Changing a nanobody against antitoxin HicB

The target is antitoxin HicB from Pasteurellaceae, possibly a single domain of it.

Target sequence: MRYYPAVIHDHEKGGYWATFADEEKLTGVTQGEDLTELDEMLEDLLICNVKDYFDEDKYFPDPTEPKVGERLVAMSSQLEAKVLLNNERVKQGLTKKALGELAGLSAVEIGRILNPRYGSKIDAIEKVLIALGKPLKLSLG

Starting nanobody, numbered sequentially rather than by an antibody scheme: QVQLQESGGGLVQAGGSLRLSCAASGSTISSGIMTWYRQAPGKQREWVATMDIFGYTLYASSVEGRFTLSRDNAKNTVYLQMNSLKPEDTAVYYCNLYGPGGMYWGQGTQVTVSS

The predicted pose of the binder on its target:
Amino acid sequence: MRYYPAVIHDHEKGGYWATFADEEKLTGVTQGEDLTELDEMLEDLLICNVKDYFDEDKYFPDPTEPKVGERLVAMSSQLEAKVLLNNERVKQGLTKKALGELAGLSAVEIGRILNPRYGSKIDAIEKVLIALGKPLKLSLG
Amino acid sequence: QVQLQESGGGLVQAGGSLRLSCAASGSTISSGIMTWYRQAPGKQREWVATMDIFGYTLYASSVEGRFTLSRDNAKNTVYLQMNSLKPEDTAVYYCNLYGPGGMYWGQGTQVTVSS
């Protein structure tokens, strides 16, 4: 699980609005009535950014170092695995189609695995990573 | 299905004004957060201004006092009034909608400010 820093501002009408601390690489503005809603909206906005990077065949950035007062936005372990997969694909210069062919997957199957909103099983993600020569190594924090 | 179309770009002399429009279809602009970004050749995309769901506006320091956001809900359109334009404002301007269905981009409109 990764955490991306966000900058939180009090909203004039109550509640909060926020952006990611890495404004050059992560885009969008969101808001919430309380911190629970704000966290949900920031997690969703993070997924939107991941989708844009995957669609543009770009390396999704690593988190910046958190500064005092920044709020940490969670990236789920499943989404992180997809980010690792995408970033290795991009590093090797493969299109989504070429990766699907390498892993023996249909266009639909590889599209789902590289869709950050689609729930994928860890075994399916690992199958593609094995085709890239980069099997998962898992550890507890 | 959600589409954003920017318009109103063009060539203008320094000190001049332009009004950019971002018209949405497939979603209601008042249900989302509308943001303008710009990107000059060879530079990274830069945040310019945001209108939240309550209609409150926020501006980058480089444009504050010169640029003004407004919205026309009947036309489902957000406007960026750009006054006192400088050559450094030259860029492709993109509108972005972040709402319940996700995050969407327009294709951009070119603004060129000659000295």

Every structure and every verdict on binding here comes from computation, not measurement.

The first trial changes the binder's CDR2 with Asp52Tyr and Leu58Ile. The predicted binding outlook is strongly negative. In the starting design, which serves as the baseline, Asp52 hydrogen-bonds to target His11 and rests against target Gln31, while Leu58 meets target Trp17. The variant cannot be placed reliably on the target, so its contacts are unknown. A bulky ring may disrupt the small polar contact at 52, but this trial cannot separate the two changes. Neither is kept.

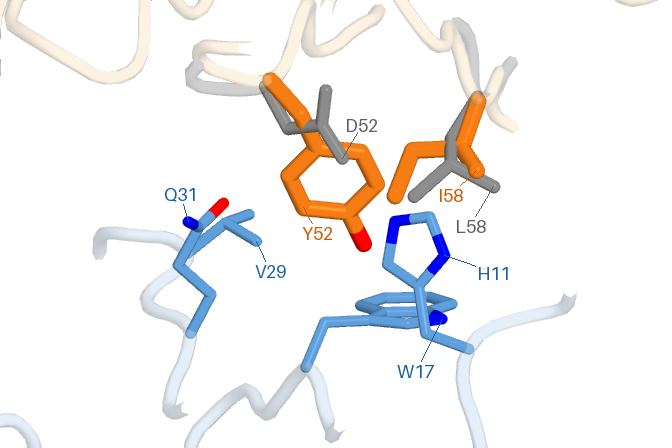
Asp52Tyr and Leu58Ile, with old side chains in gray, new ones in orange, and target His11, Trp17, Val29 and Gln31 in blue. These views use one predicted model apiece and draw its polar contacts as dashes; only those that persist from model to model count as bonds in the text.

With Met103Val in CDR3, the modelled association with the target deteriorates sharply. Methionine reaches Leu45 and Cys48 on a target helix, whereas valine reaches only Cys48. Elsewhere, binder Ile53 loses its packing and backbone hydrogen bond with target Gln31. The short, branched valine probably cannot span this hydrophobic patch, and Met103 stays.

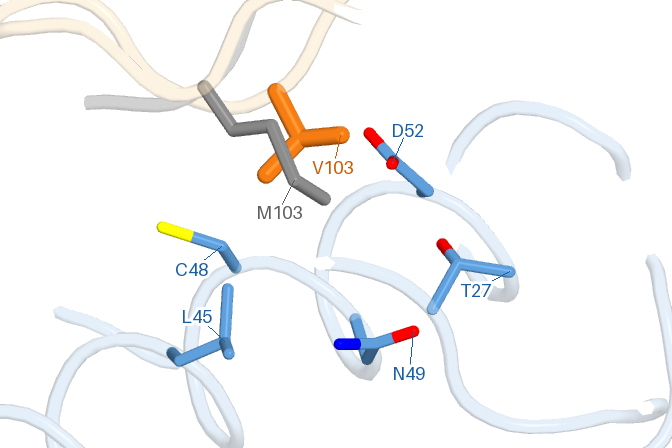
Met103Val beside target Leu45, Cys48 and Asn49.

Predicted binding by the variant carrying Ile33Pro in CDR1 and Tyr56His in CDR2 trails the baseline by a wide margin. Ile33 ordinarily lies along target Val29, Thr30 and Gln31, and Tyr56 along target His11, Glu12 and Lys13. No dependable arrangement emerges for the altered complex, so contacts cannot show which change is responsible. Both are dropped.

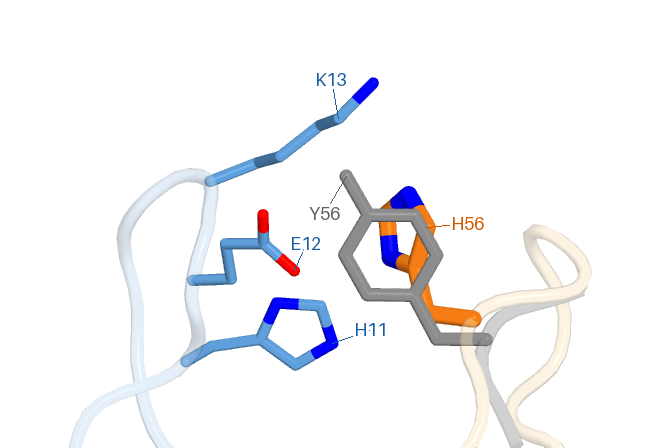
Tyr56His beside target His11, Glu12 and Lys13.

Adding Tyr56Lys and Tyr98Ile to the binder is expected to make binding weaker. Tyr98, in CDR3, lies against target Thr30, Met41, Leu45 and Cys48, and hydrogen-bonds to target Asp44 and the Met41 backbone. Isoleucine, lacking both ring and hydroxyl, retains only Leu45 and Cys48. Lys56 merely grazes target Gln31 and Glu33. The binder also shifts: its framework gains contacts through Gln44 and Trp47, but its Ile33 loses packing and its Asp52 loses the bond to target His11. The baseline stands.

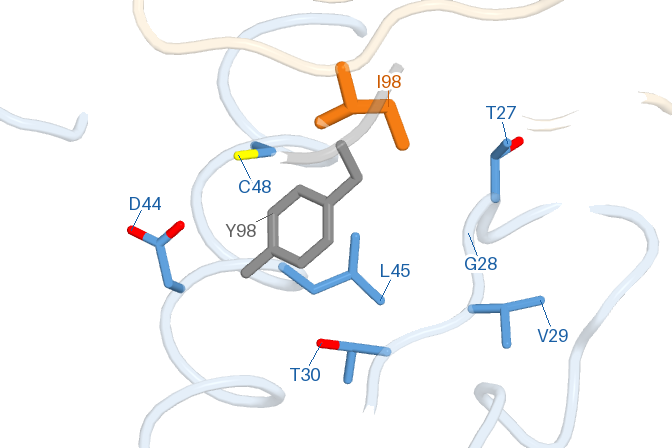
Tyr98Ile among target residues including Thr30, Asp44, Leu45 and Cys48.

In the Leu58Tyr variant, the computed interaction with the target is strengthened. Both side chains sit against target Trp17, so the partner of this CDR2 position is unchanged. A plausible inference is that a flat aromatic ring offers the tryptophan a broader surface than leucine does. Tyr58 becomes part of the baseline.

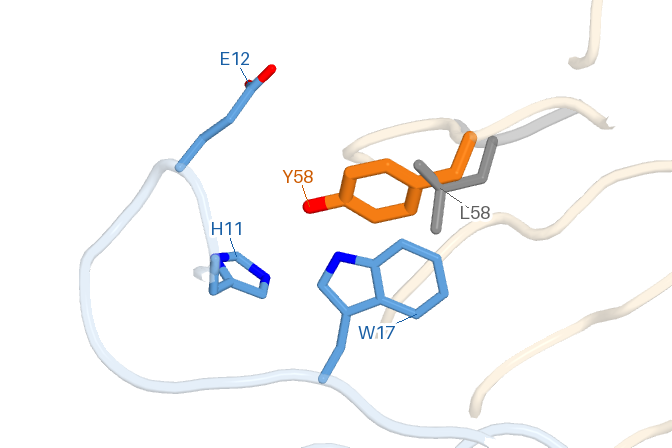
Leu58Tyr beside target His11, Glu12 and Trp17.

Summed up briefly, the prediction for Ile33Ser with Ile53Leu is much worse. Ser33 hydrogen-bonds to the backbone of target Val29 but gives up isoleucine's packing from Val29 to Gln31. Leu53, in CDR2, only brushes target Gln31 and loses the backbone bond to it. Binder Tyr56 also leaves target Glu12, and binder Trp105 loses its hydrogen bond to the target's Asp52. The new polar contact apparently cannot repay these losses, and both changes are discarded.

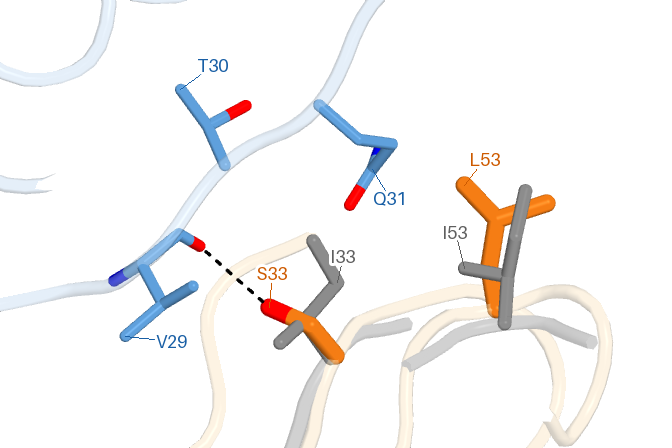
Ile33Ser and Ile53Leu beside target Val29, Thr30 and Gln31.

For Thr50Ala in CDR2, the predicted binding outlook is strongly negative. Alanine still touches target Val29, as threonine does, and binder Tyr98 even gains a hydrogen bond to the backbone of target Leu45. The contacts therefore do not explain the result, although the smaller side chain might fill the space less well. Thr50 is retained.

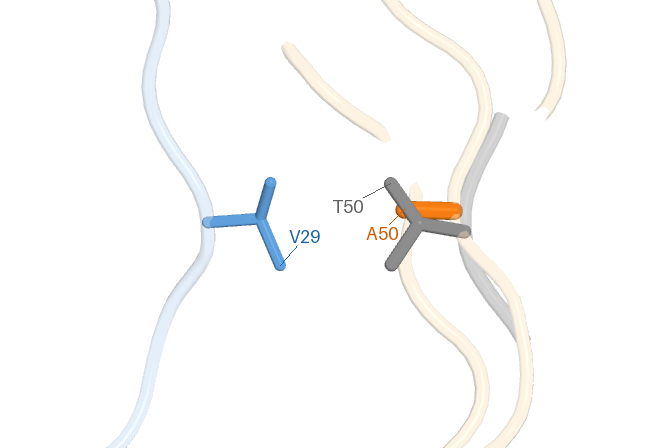
Thr50Ala beside target Val29.

With Met103Phe, the modelled association seems to deteriorate. Phenylalanine keeps the target partners that methionine has in this baseline, Leu45, Cys48 and Asn49, and adds target Thr27 and Gly28. Touching more of the target need not mean fitting it better: a rigid ring may adapt to this surface less readily than a flexible chain. The baseline keeps methionine.

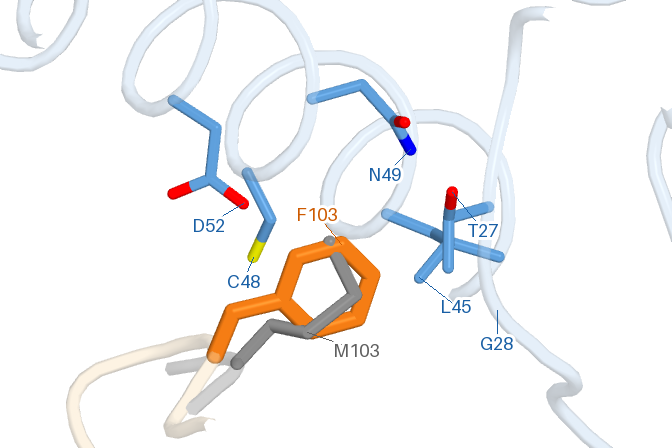
Met103Phe among target residues including Thr27, Gly28, Leu45, Cys48 and Asn49.

Predicted binding by the binder's Asp52Asn variant falls far behind the baseline. Asparagine preserves the hydrogen bond to target His11, although its packing moves from His11 to target Gln31. Because the two side chains are nearly the same size, the lost negative charge is a reasonable suspect, but the contacts alone do not account for so large an effect. The change is not kept.

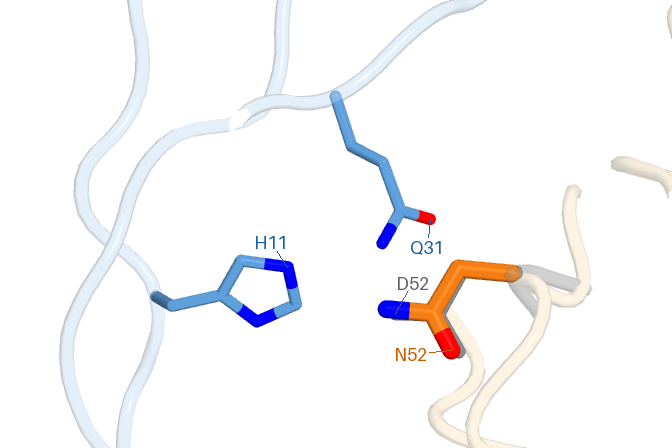
Binder Asp52Asn beside target His11 and Gln31.

Adding Phe54Tyr and Tyr58Ile to CDR2 is expected to leave binding about the same. Phe54 rests on target His11, whereas Tyr54 only skims target Lys13, Gln31 and Glu33. Ile58 still meets target Trp17, and binder Tyr56 loses touch with target Glu12. A ring at 58 thus appears dispensable in this combination, though the two changes could be offsetting each other. The baseline retains Phe54 and Tyr58.

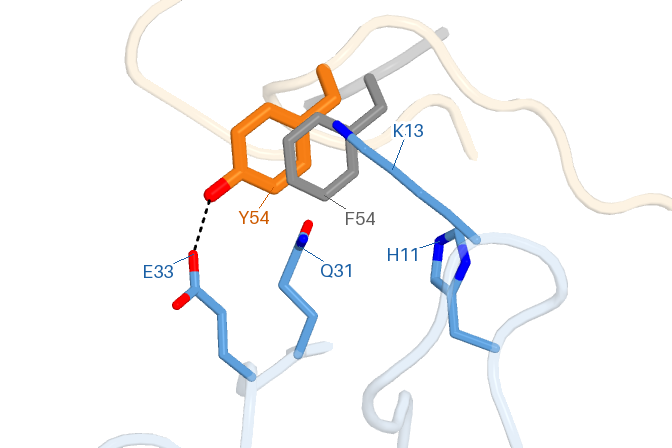
Phe54Tyr beside target His11, Lys13, Gln31 and Glu33.

In the Tyr56Val variant, the computed interaction is preserved. Valine lies against the same target residues as tyrosine: His11, Glu12 and Lys13. This suggests that the position needs neither the ring nor its hydroxyl. With no clear gain, Tyr56 remains.

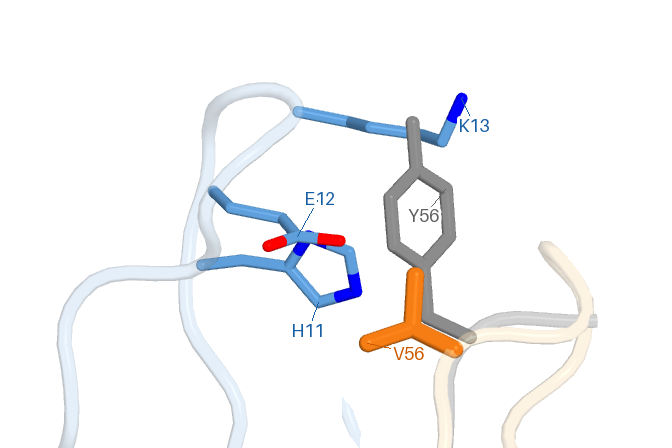
Tyr56Val beside target His11, Glu12 and Lys13.

In a word, the prediction for Phe54Asp with Tyr58Phe is better. Asp54 trades phenylalanine's contact with target His11 for packing and a salt bridge with target Lys13, plus a hydrogen bond to target Gln31. Phe58 keeps target Trp17 and also reaches His11, while binder Tyr37 loses its packing against target Thr27. Pairing a carboxylate with the lysine is an attractive explanation, but neither change is tested alone. Both enter the baseline.

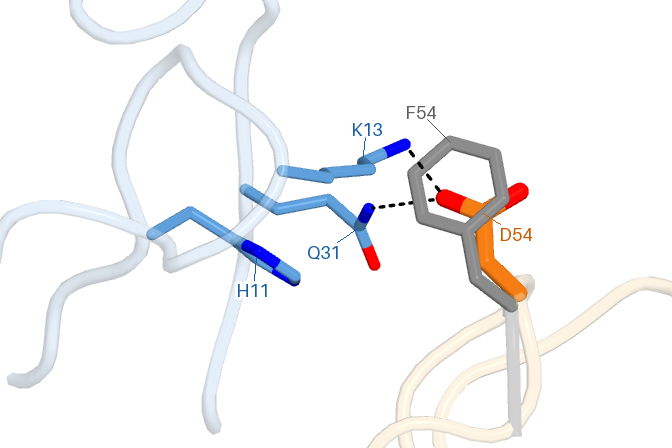
Phe54Asp beside target His11, Lys13 and Gln31.

For Ile33Leu with Tyr56Gly, the predicted binding outlook is strongly negative. Leucine still covers target Val29, Thr30 and Gln31, but glycine, having no side chain, makes no lasting contact where tyrosine met target His11 to Lys13. Binder Gln44 loses a hydrogen bond to target Glu24, and target Gln31 loses its packing with binder Asp52 and its bond to the binder's Ile53 backbone. A looser CDR2 or the different branching at 33 could contribute. Neither change is carried forward.

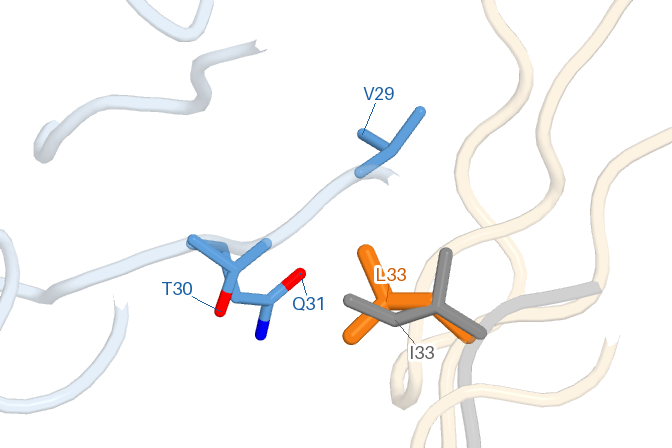
Ile33Leu beside target Val29, Thr30 and Gln31.

With Gly99Arg and Pro100Arg in CDR3, the modelled association seems to improve. Neither original residue has a persistent target contact. Now Arg99 lightly touches target Asp44, and Arg100 lies against target Met41. The backbone of binder Gly101 gains a hydrogen bond to Asp44, while binder Tyr37 and Met103 regain packing against target Thr27 and Leu45, respectively. Positive charge may suit a target helix bearing Glu40 and Asp44, and replacing glycine and proline may reshape the loop. The pair joins the baseline, with their separate contributions unknown.

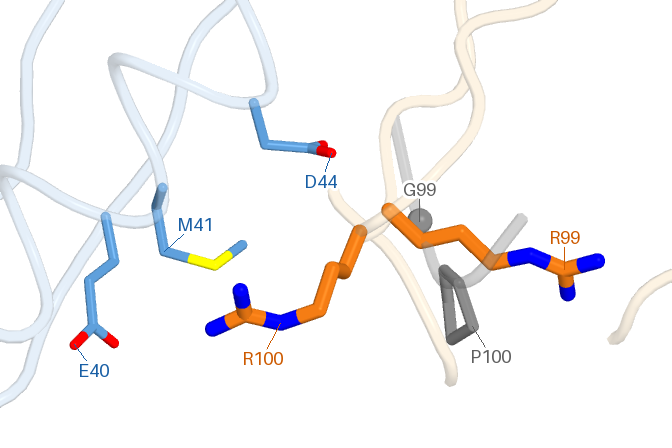
Gly99Arg and Pro100Arg near target Glu40, Met41 and Asp44, with the old binder laid onto the new pose.

Predicted binding by the variant with Thr50Asp and Asp54Asn lags far behind the baseline. Asp50 scarcely reaches target Val29, and Asn54 forfeits the salt bridge to target Lys13, making only a glancing contact with target Gln31. Binder Tyr37 and Asp52 lose packing, and binder Ile53 loses its backbone bond. Placing a charge beside a nonpolar valine and removing one beside a lysine could both be costly. Both changes are dropped.

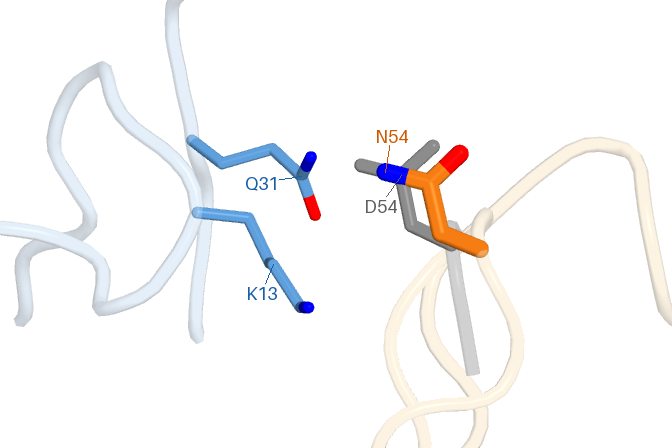
Asp54Asn beside target Lys13 and Gln31.

Adding Ile33Phe and Gly101Ala is expected to make binding much weaker. Locally little differs: Phe33 covers target Val29 to Gln31, and Ala101 keeps the backbone bond to target Asp44. Farther away, binder Ile53 loses its bond to target Gln31, and binder Arg100 and Met103 come off target Met41 and Leu45, respectively. Extra bulk at either changed position may nudge the loops out of place. The baseline is unchanged.

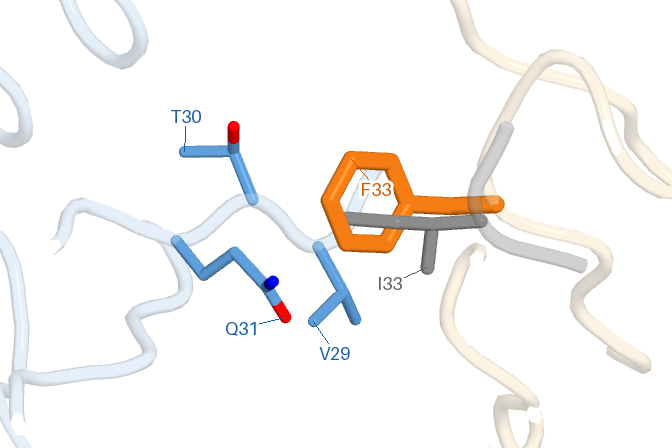
Ile33Phe beside target Val29, Thr30 and Gln31.

In the Ile53Leu variant, the computed interaction holds. Leucine keeps both the packing and the backbone hydrogen bond with target Gln31, as might be expected from a similar nonpolar side chain. This hints that serine caused the earlier loss with Ile33Ser and Ile53Leu, although the baseline has since changed. Ile53 stays.

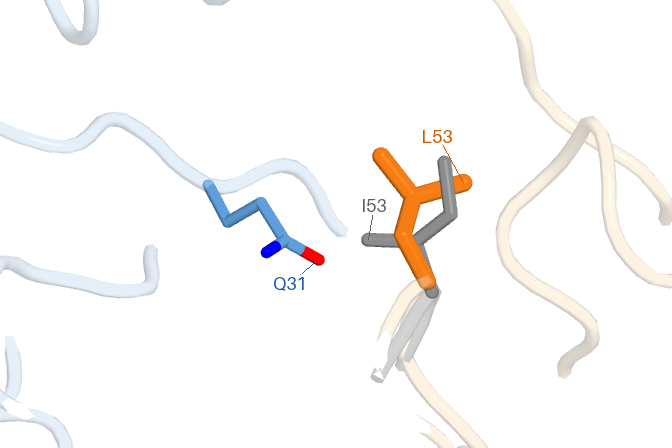
Ile53Leu beside target Gln31.

In a word, the prediction for Ile33Pro with Tyr56Trp is neutral. Proline keeps target Val29 and Thr30 but not Gln31, and tryptophan covers target His11, Glu12 and Lys13 as tyrosine does. The same proline fares very poorly alongside His56 on the starting design, so its companion change or the surrounding sequence seems to matter. Neither change is adopted.

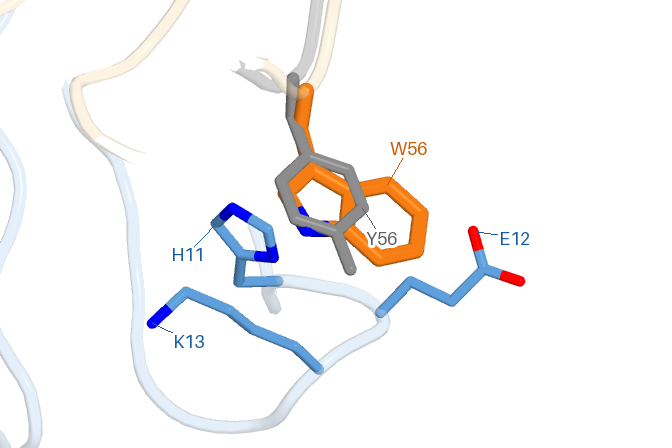
Tyr56Trp beside target His11, Glu12 and Lys13.

The best design overall differs from the start by Phe54Asp, Leu58Phe, Gly99Arg and Pro100Arg. Its predicted binding is far better than that of the starting nanobody, and its interface is modelled with confidence.

Final sequence: QVQLQESGGGLVQAGGSLRLSCAASGSTISSGIMTWYRQAPGKQREWVATMDIDGYTFYASSVEGRFTLSRDNAKNTVYLQMNSLKPEDTAVYYCNLYRRGGMYWGQGTQVTVSS

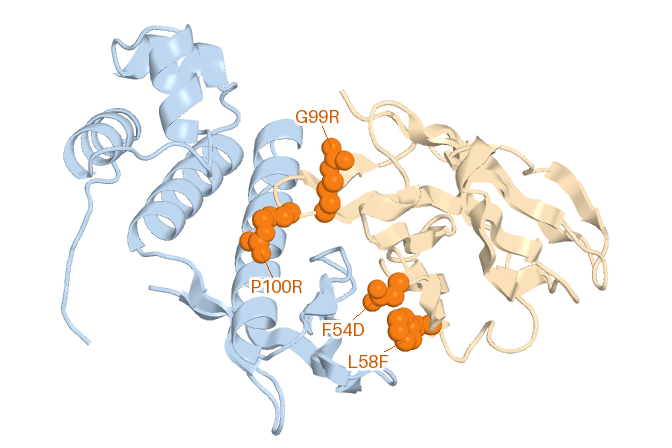
The whole final complex, with the target in pale blue, the binder in pale orange, and side chains that differ from the start as orange spheres.

Around the target's His11, Lys13, Trp17 and Gln31, the predictions favor a CDR2 that combines negative charge with nonpolar packing. They prefer aspartate at binder position 52, where even asparagine is costly, and Asp54 together with Phe58. Tyrosine beats leucine at 58, though isoleucine is tolerated in one pairing. Position 53 accepts isoleucine or leucine, and 56 accepts tyrosine, valine or, in combination, tryptophan. Variants with glycine, histidine or lysine at 56 fare poorly, always alongside another change.

Along target Val29 to Gln31, the predictions favor keeping binder Thr50 and Ile33. Alanine at 50 is disfavored outright, while aspartate there and serine, leucine or phenylalanine at 33 are suspect from paired changes.

Against the target helix from Met41 to Asn49, they favor binder Tyr98 for its packing and hydrogen bonds, the Arg99 and Arg100 pair beside Gly101, and a flexible Met103 over valine or phenylalanine. The binder's framework residues Tyr37, Gln44 and Trp105, never varied here, complete the modelled interface with hydrogen bonds to the target's Gly28 backbone, Glu24 and Asp52, respectively.